Biochemist: The target is an IclR helix-turn-helix domain-containing protein from Bradyrhizobium: MPQQPPKLYYIARLWIELSQQLERTMIPSTRARPSARSGLVQVGTAVFIGTVEDRPMTATNVADYIGIPRSTVIRHLRTLRRDGRVQEIGGALYRTSSRQLERMLRQDHRTAVKLVRSTSERLSRS

The starting nanobody, numbered sequentially along its chain, is: DVQLQASGGGSVQAGGSLRLSCVASQNIADFVRLGWYRQVPGSQRERVALILRDYIFYAGSVEGRFTISRDNAKNSIYLQMNNLKPEDSAVYYCRAIDDNDYWGQGTQVTVSS

Co-folded model of the target and the binder:
């Protein structure tokens, strides 16, 4: 009998497909080069998490959290700020702008939820 | 510029209830985040309850006892506080967040055993 694909296969697929969903959510209509988009999504996502938790982050906090050099985080924060995705709120703290937050929370996330649920089911059977 | 006026605090015995109100000078429907925080002297201000659009978050210590709500027609935010405990004693602050942070002046809640 053919073996089921390994669990790592399903996890890797989920990561790729969720990353595509997060890109559309965090940096819609970005003019950034393709090589910069992963870092922008990571930084934007980290800042969003801090915003929801009411713990705004410094560039250092973000760098430590996601494992990207602080100079790279600063460059991405400038891009995200210019594009209206994040705002600086004194003391070099960053949070997701209210406009971006409203847009993101209004979006339909059923595709991402379905990806997670279907992956969880496949991992239980494999 | 937005002004928030908090009220409804007072003294109550343990097990009692209080309802806090916060009236905004502008339309609260414009705010993505609305909440109640509390502070005991010598401690940092802590989040008690938050409305993030359609999502509501509570601190674990108050979940099931406190209810945050809003009335957009009255530009008001409420905190219904039931089964109060002495550890709930604090100054309670309402907060509204858009691209700026706005805080109410605070209202004292004192719960005696």

Where do they meet?

Structural biologist: At target helical residues T51 to E53 and S98 to H109, with strand residues Q87 and R95 and loop residue D54. Every structure and outcome here is computed, without experimental confirmation.

Biochemist: Is I97L, in CDR3, predicted to gain affinity?

Structural biologist: No, predicted affinity falls. Isoleucine only grazes target R95 and S98, yet leucine leaves no reliable pose. Such light contacts don't explain the loss.

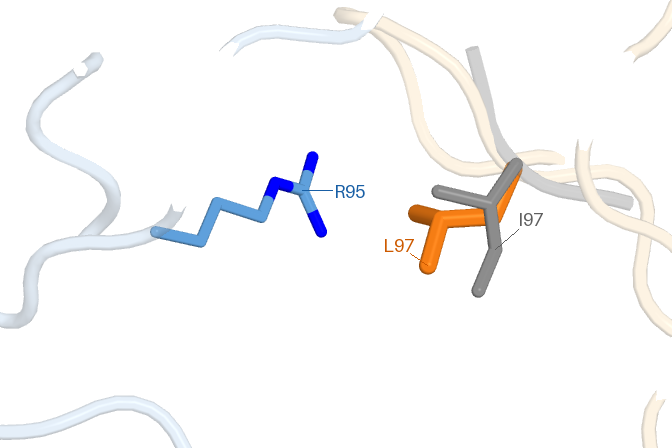
I97L near target R95, with the old side chain gray, the new orange and target residues blue. Each close-up shows one of several predicted models, with close polar atoms joined by dashes; the text goes by what most predictions agree on, which may be fewer bonds.

Biochemist: Against the baseline, does CDR3's R95Y, I97Y and D98E combination improve binding?

Structural biologist: No, predicted binding declines, and placement becomes uncertain. Tyrosine cannot keep binder R95's salt bridge to target D54, but any of the substitutions could be responsible.

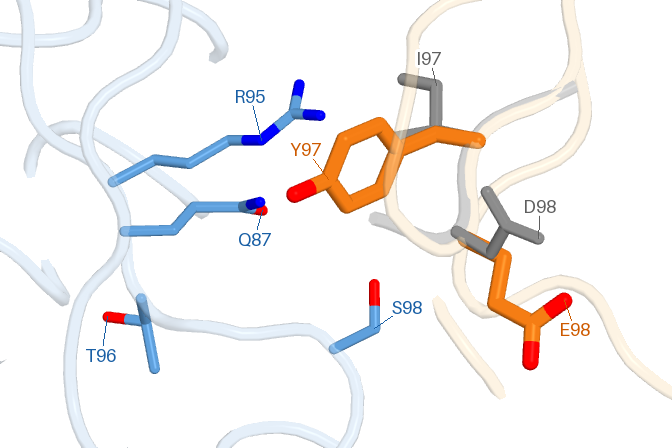
I97Y and D98E overlaid on the earlier pose, near target Q87, R95 and S98.

Biochemist: Is the CDR2 variant Y55F a stronger binder?

Structural biologist: Yes, far stronger in the prediction, and it becomes the baseline. Tyrosine rests on target L105; phenylalanine also reaches H109. Dropping the hydroxyl probably lets the ring settle against both. The gain comes although binder R33 loses its salt bridge to target D54, and binder L52 its contacts with target V52 and L101.

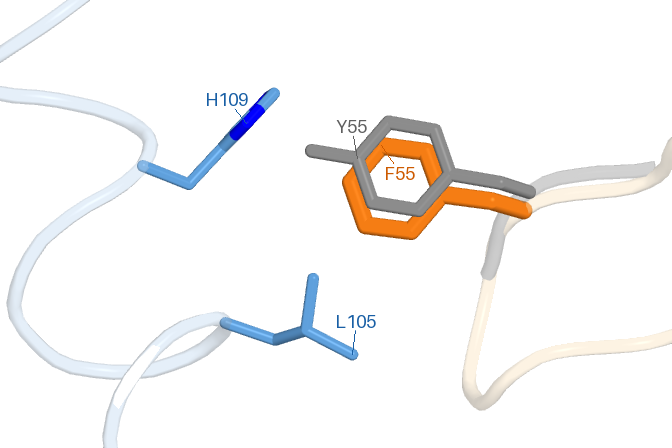
Y55F beside target L105 and H109.

Biochemist: Any benefit from A29S in CDR1?

Structural biologist: No predicted benefit, no harm. Neither residue steadily touches the target, so alanine stays.

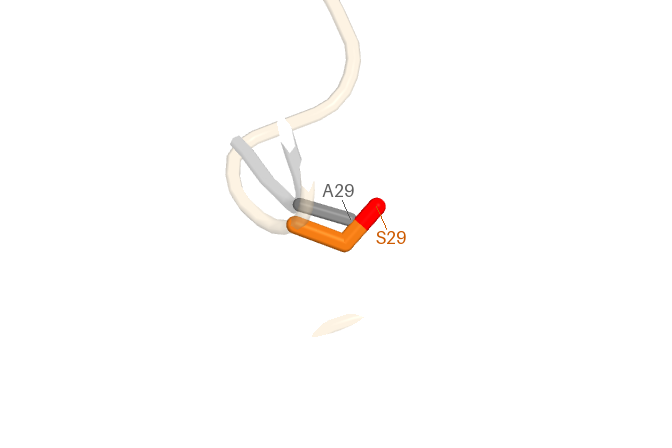
A29S, with no target residue close enough to draw.

Biochemist: Does R53K in CDR2 favour binding or disfavour it?

Structural biologist: Neither, the prediction suggests. Both residues lie against target E102 and L105 and form a salt bridge with E102. Lysine avoids arginine's close approach to positively charged target R106, to no clear advantage. Arginine stays.

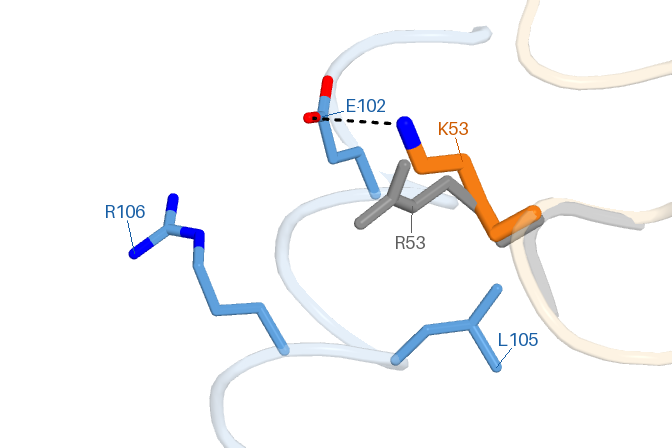
R53K among target E102, L105 and R106.

Biochemist: Does L52E, in CDR2, raise affinity?

Structural biologist: No, it sharply reduces predicted affinity. Leucine sits against target L105, whereas glutamate gives no dependable pose. Burying a charge against that hydrophobic side chain is probably costly.

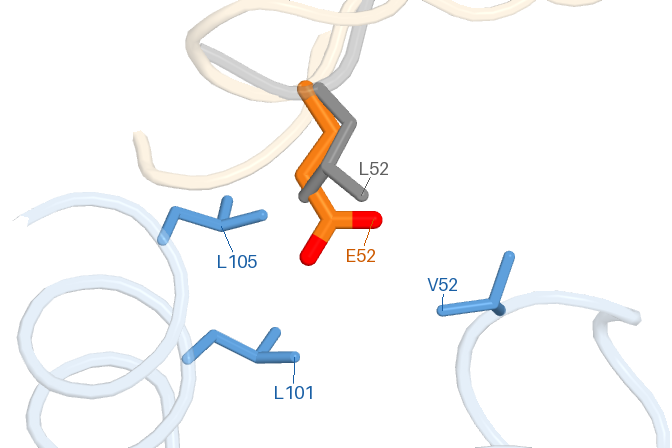
L52E overlaid on the earlier pose, near target V52, L101 and L105.

Biochemist: Do V32W, R95N and I97V together improve on the baseline?

Structural biologist: No, computed binding declines steeply, with no trustworthy pose. Tryptophan may crowd the space CDR1's V32 fills against target S98 and L101, and asparagine lacks the charge to pair with target D54. Their effects can't be separated from I97V's.

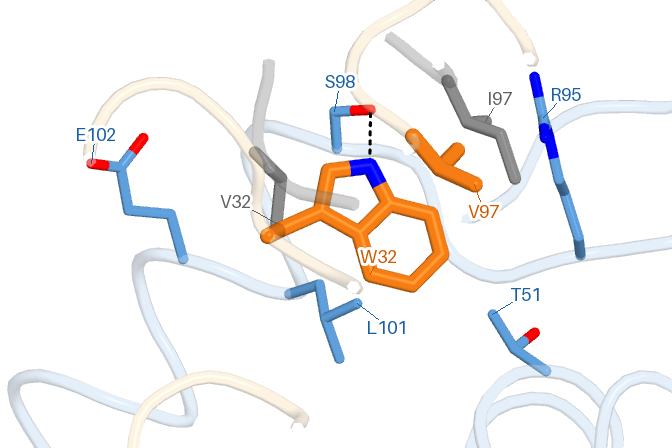
V32W and I97V near target R95, S98 and L101.

Biochemist: Is F55M stronger than the baseline?

Structural biologist: No, it is predicted to be much weaker. The ring covers target L105 and H109; with methionine, the nanobody has no settled position. Flat, rigid shape apparently matters beyond hydrophobicity.

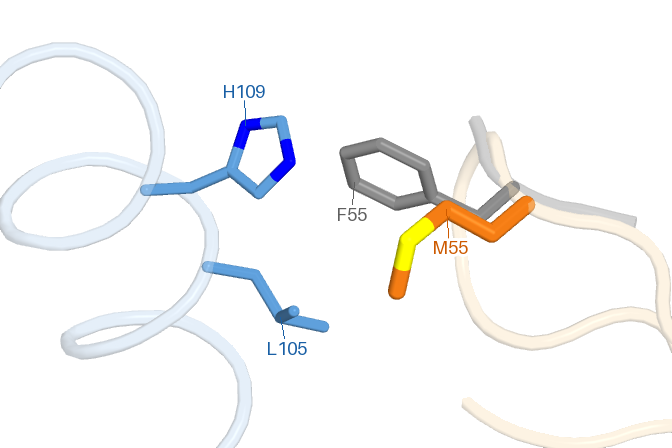
F55M beside target L105 and H109.

Biochemist: Any benefit from V32Q?

Structural biologist: None, it's a large predicted liability. Valine nestles against target S98 and L101, while glutamine leaves the pose uncertain. It may be too long and polar for that spot.

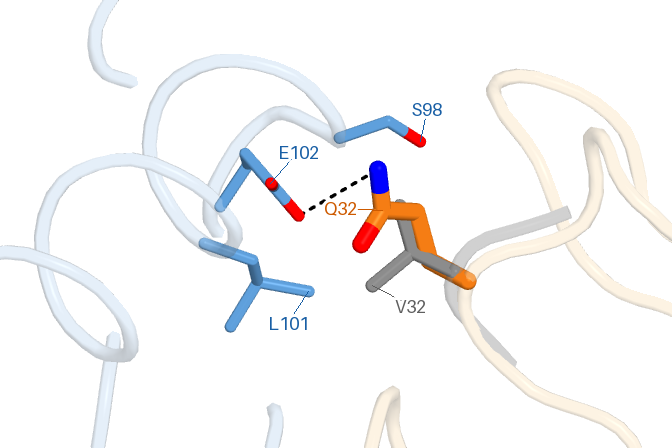
V32Q near target S98, L101 and E102.

Biochemist: Does D99S in CDR3 favour binding?

Structural biologist: It strongly disfavours predicted binding. The backbone hydrogen bond to target Q87 survives, and binder R33 even regains its salt bridge to target D54. The contacts don't explain the drop, though the lost negative charge might matter.

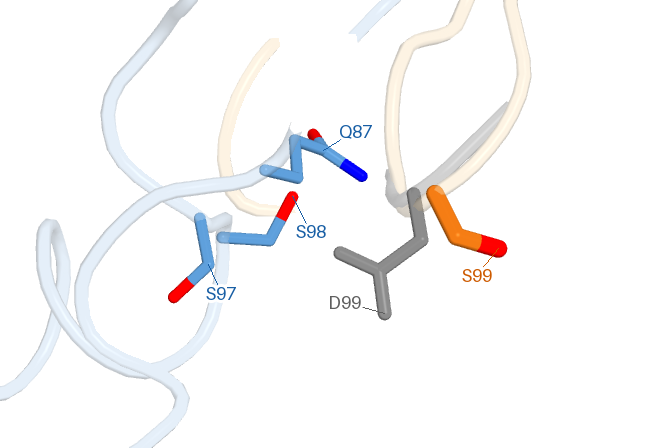
D99S near target Q87, S97 and S98.

Biochemist: Do V32Y, R53H and F57A together gain affinity?

Structural biologist: No, modelled affinity falls sharply, and no convincing pose emerges. Tyrosine adds bulk beside target L101, histidine probably gives up the salt bridge to target E102, and alanine removes the CDR2 ring touching target V52. No single substitution can be blamed.

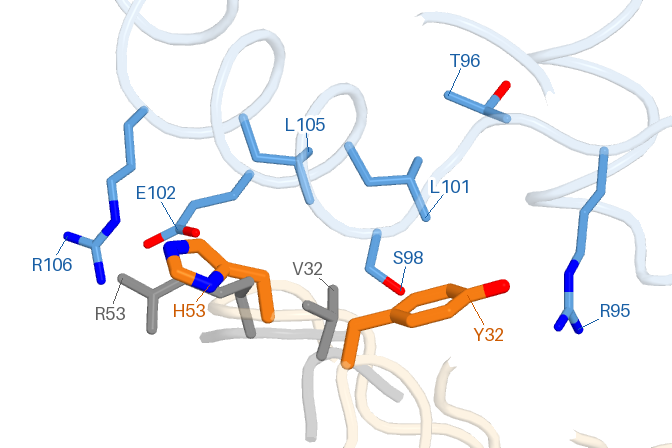
R53H and V32Y near target S98, L101, E102, L105 and R106.

Biochemist: Compared with the baseline, does R53L improve binding?

Structural biologist: Yes, predicted binding improves greatly, making this the new baseline. Leucine gives up the salt bridge but still lies against target E102 and L105, and now against R106 instead of bringing a like charge near it. Since lysine made no difference, the gain likely reflects nonpolar packing against L105 and its neighbours' carbon chains, beyond simply relieving repulsion.

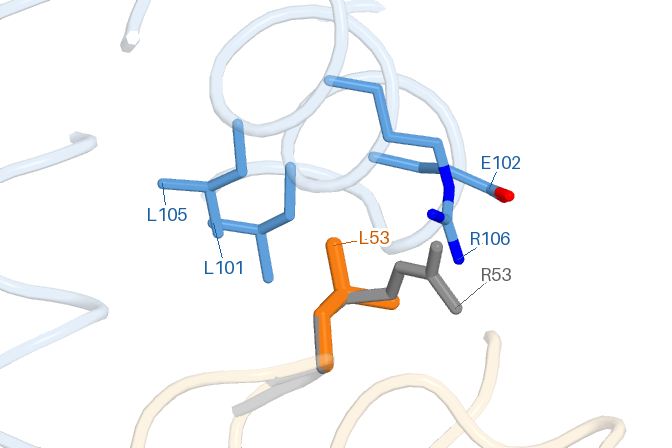
R53L among target E102, L105 and R106.

Biochemist: Is the D99L variant a stronger binder?

Structural biologist: No, far weaker by prediction. Leucine, like serine, keeps the backbone hydrogen bond to target Q87. Two very different neutral residues now fare badly, suggesting that charge matters here.

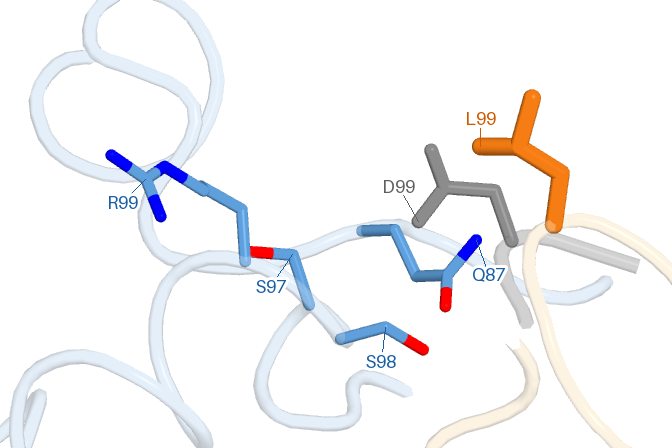
D99L near target Q87, S98 and R99.

Biochemist: Any benefit from L53D with CDR3's N100R and D101L?

Structural biologist: None, the design is a heavy predicted liability, with unreliable placement. Aspartate would put negative charge beside target E102. Meanwhile, arginine replaces a residue brushing target R95, and leucine removes D101's salt bridge to that same arginine. Each could contribute.

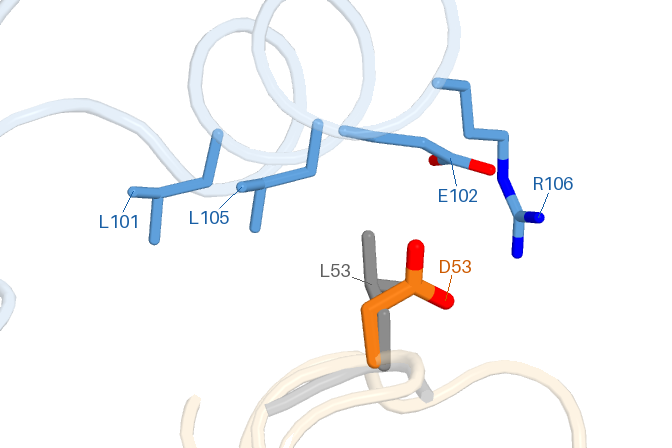
L53D overlaid on the earlier pose, near target E102, L105 and R106.

Biochemist: Do V32P, F55W and N100L favour or disfavour binding?

Structural biologist: They markedly disfavour it in the model. Proline keeps target S98 but loses L101, tryptophan still meets L105 and H109, and leucine, like asparagine, only skims target R95. Binder L53 also loses target R106. Packing seems looser, but the cause isn't isolated.

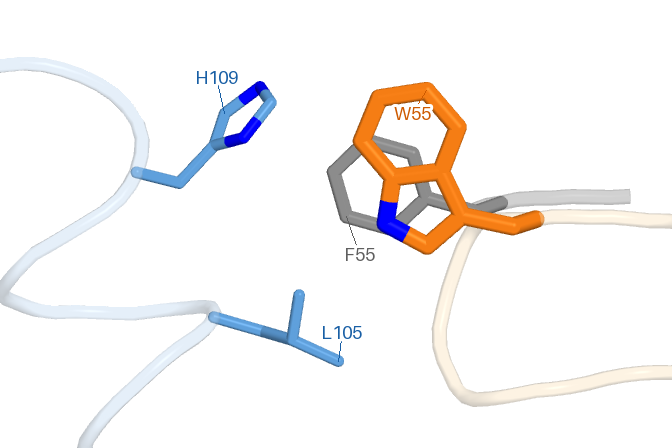
F55W beside target L105 and H109.

Biochemist: Is L52K with F57I and D98Q a gain in affinity?

Structural biologist: No, expected affinity drops steeply, leaving no credible pose. Lysine brings charge to the contact with target L105, as glutamate did. However, the ring against target V52 and the residue whose backbone bonds to target S98 change too, so the cause is uncertain.

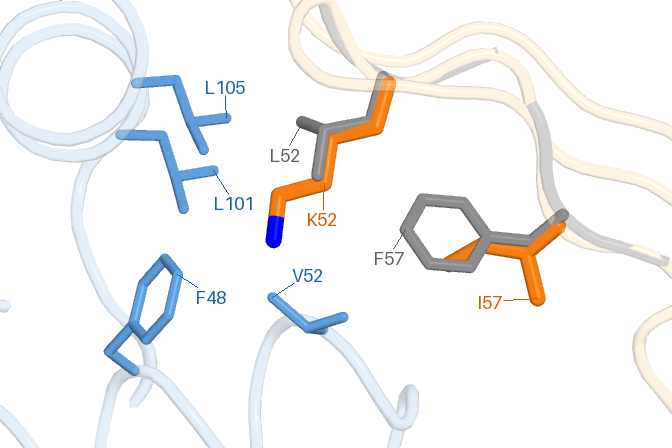
L52K and F57I overlaid on the earlier pose, near target V52, L101 and L105.

Biochemist: Do R33Q, F57M and D98N improve binding over the baseline?

Structural biologist: Yes, predicted binding improves, and all three enter the baseline. In CDR1, glutamine keeps the contact with target L101, losing arginine's hydrogen bond to the T51 backbone but also its like charge near target R95. Methionine still touches target V52, and asparagine retains the backbone bond to target S98. Framework R47 gains contact with target D54. Reduced repulsion may help, but the credit belongs to the set.

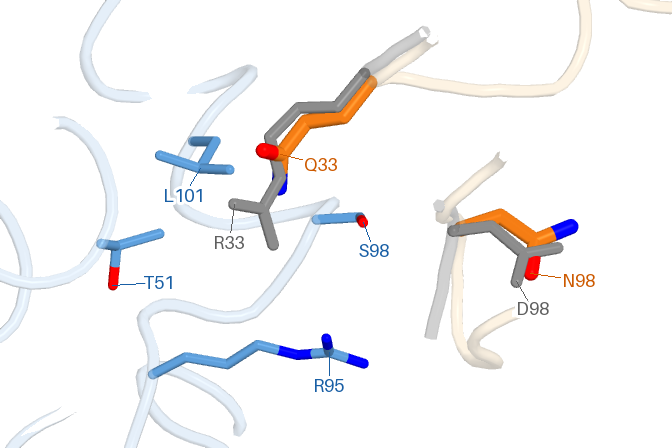
R33Q and D98N near target T51, R95, S98 and L101.

Biochemist: Is the D99E variant stronger?

Structural biologist: No, it is predicted to be about equivalent, so aspartate stays. Glutamate keeps the backbone bond to target Q87 and adds a salt bridge to target R99, without a clear gain. That fits a preference for negative charge at either length.

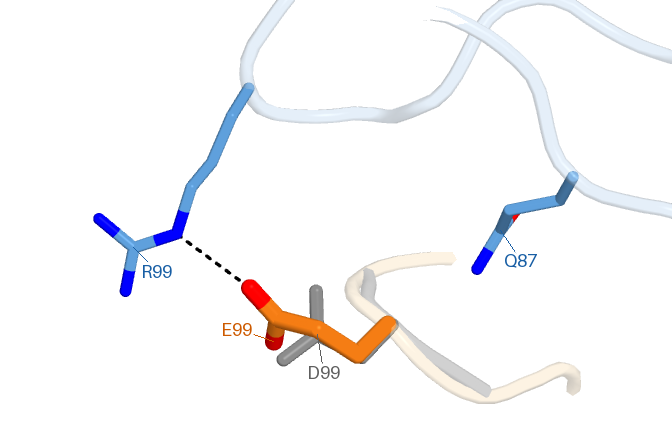
D99E beside target Q87 and R99.

Biochemist: Any benefit from I28L in CDR1?

Structural biologist: No benefit or harm is predicted. Neither side chain makes lasting target contact, and isoleucine stays.

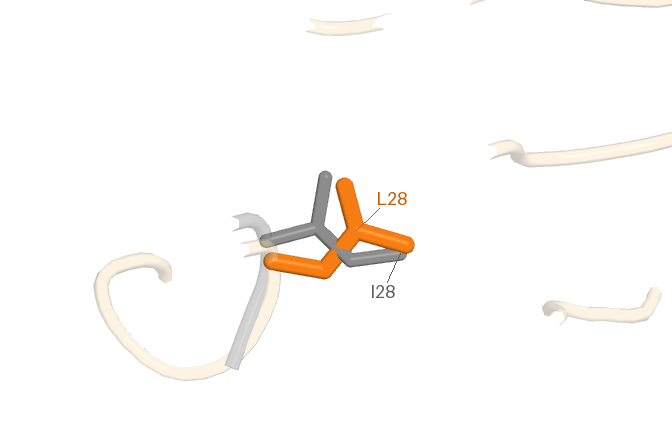
I28L, with no target residue near enough to draw.

Biochemist: Which design is best overall?

Structural biologist: The one carrying R33Q, R53L, Y55F, F57M and D98N, with a confidently modelled interface and far better predicted binding than the start: DVQLQASGGGSVQAGGSLRLSCVASQNIADFVQLGWYRQVPGSQRERVALILLDFIMYAGSVEGRFTISRDNAKNSIYLQMNNLKPEDSAVYYCRAINDNDYWGQGTQVTVSS

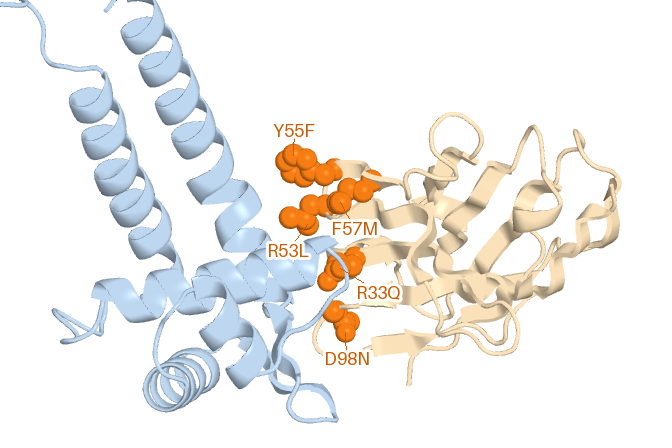
The final complex, target pale blue and binder pale orange, with changed side chains as orange spheres.

Biochemist: What does this target want from a binder?

Structural biologist: The predictions favour nonpolar CDR2 side chains around target L105: leucines at binder positions 52 and 53, and phenylalanine at 55, reaching target H109. They also favour compact valine at binder 32, against target S98 and L101, and an acidic residue at binder 99. Binder Q33, M57 and N98 are supported only as a group.

The best design also holds target D54 with framework Y37 and R47 and CDR3's R95, and target R95 with binder D101, though none of these binder residues is tested alone. Binder 28 and 29 tolerate the conservative substitutions tried.

The predictions argue against charge at binder 52, glutamine at 32, methionine at 55, neutral residues at 99 and leucine at 97. Salt bridges alone are a poor guide here: one is added without predicted benefit, while both large gains come as one is lost.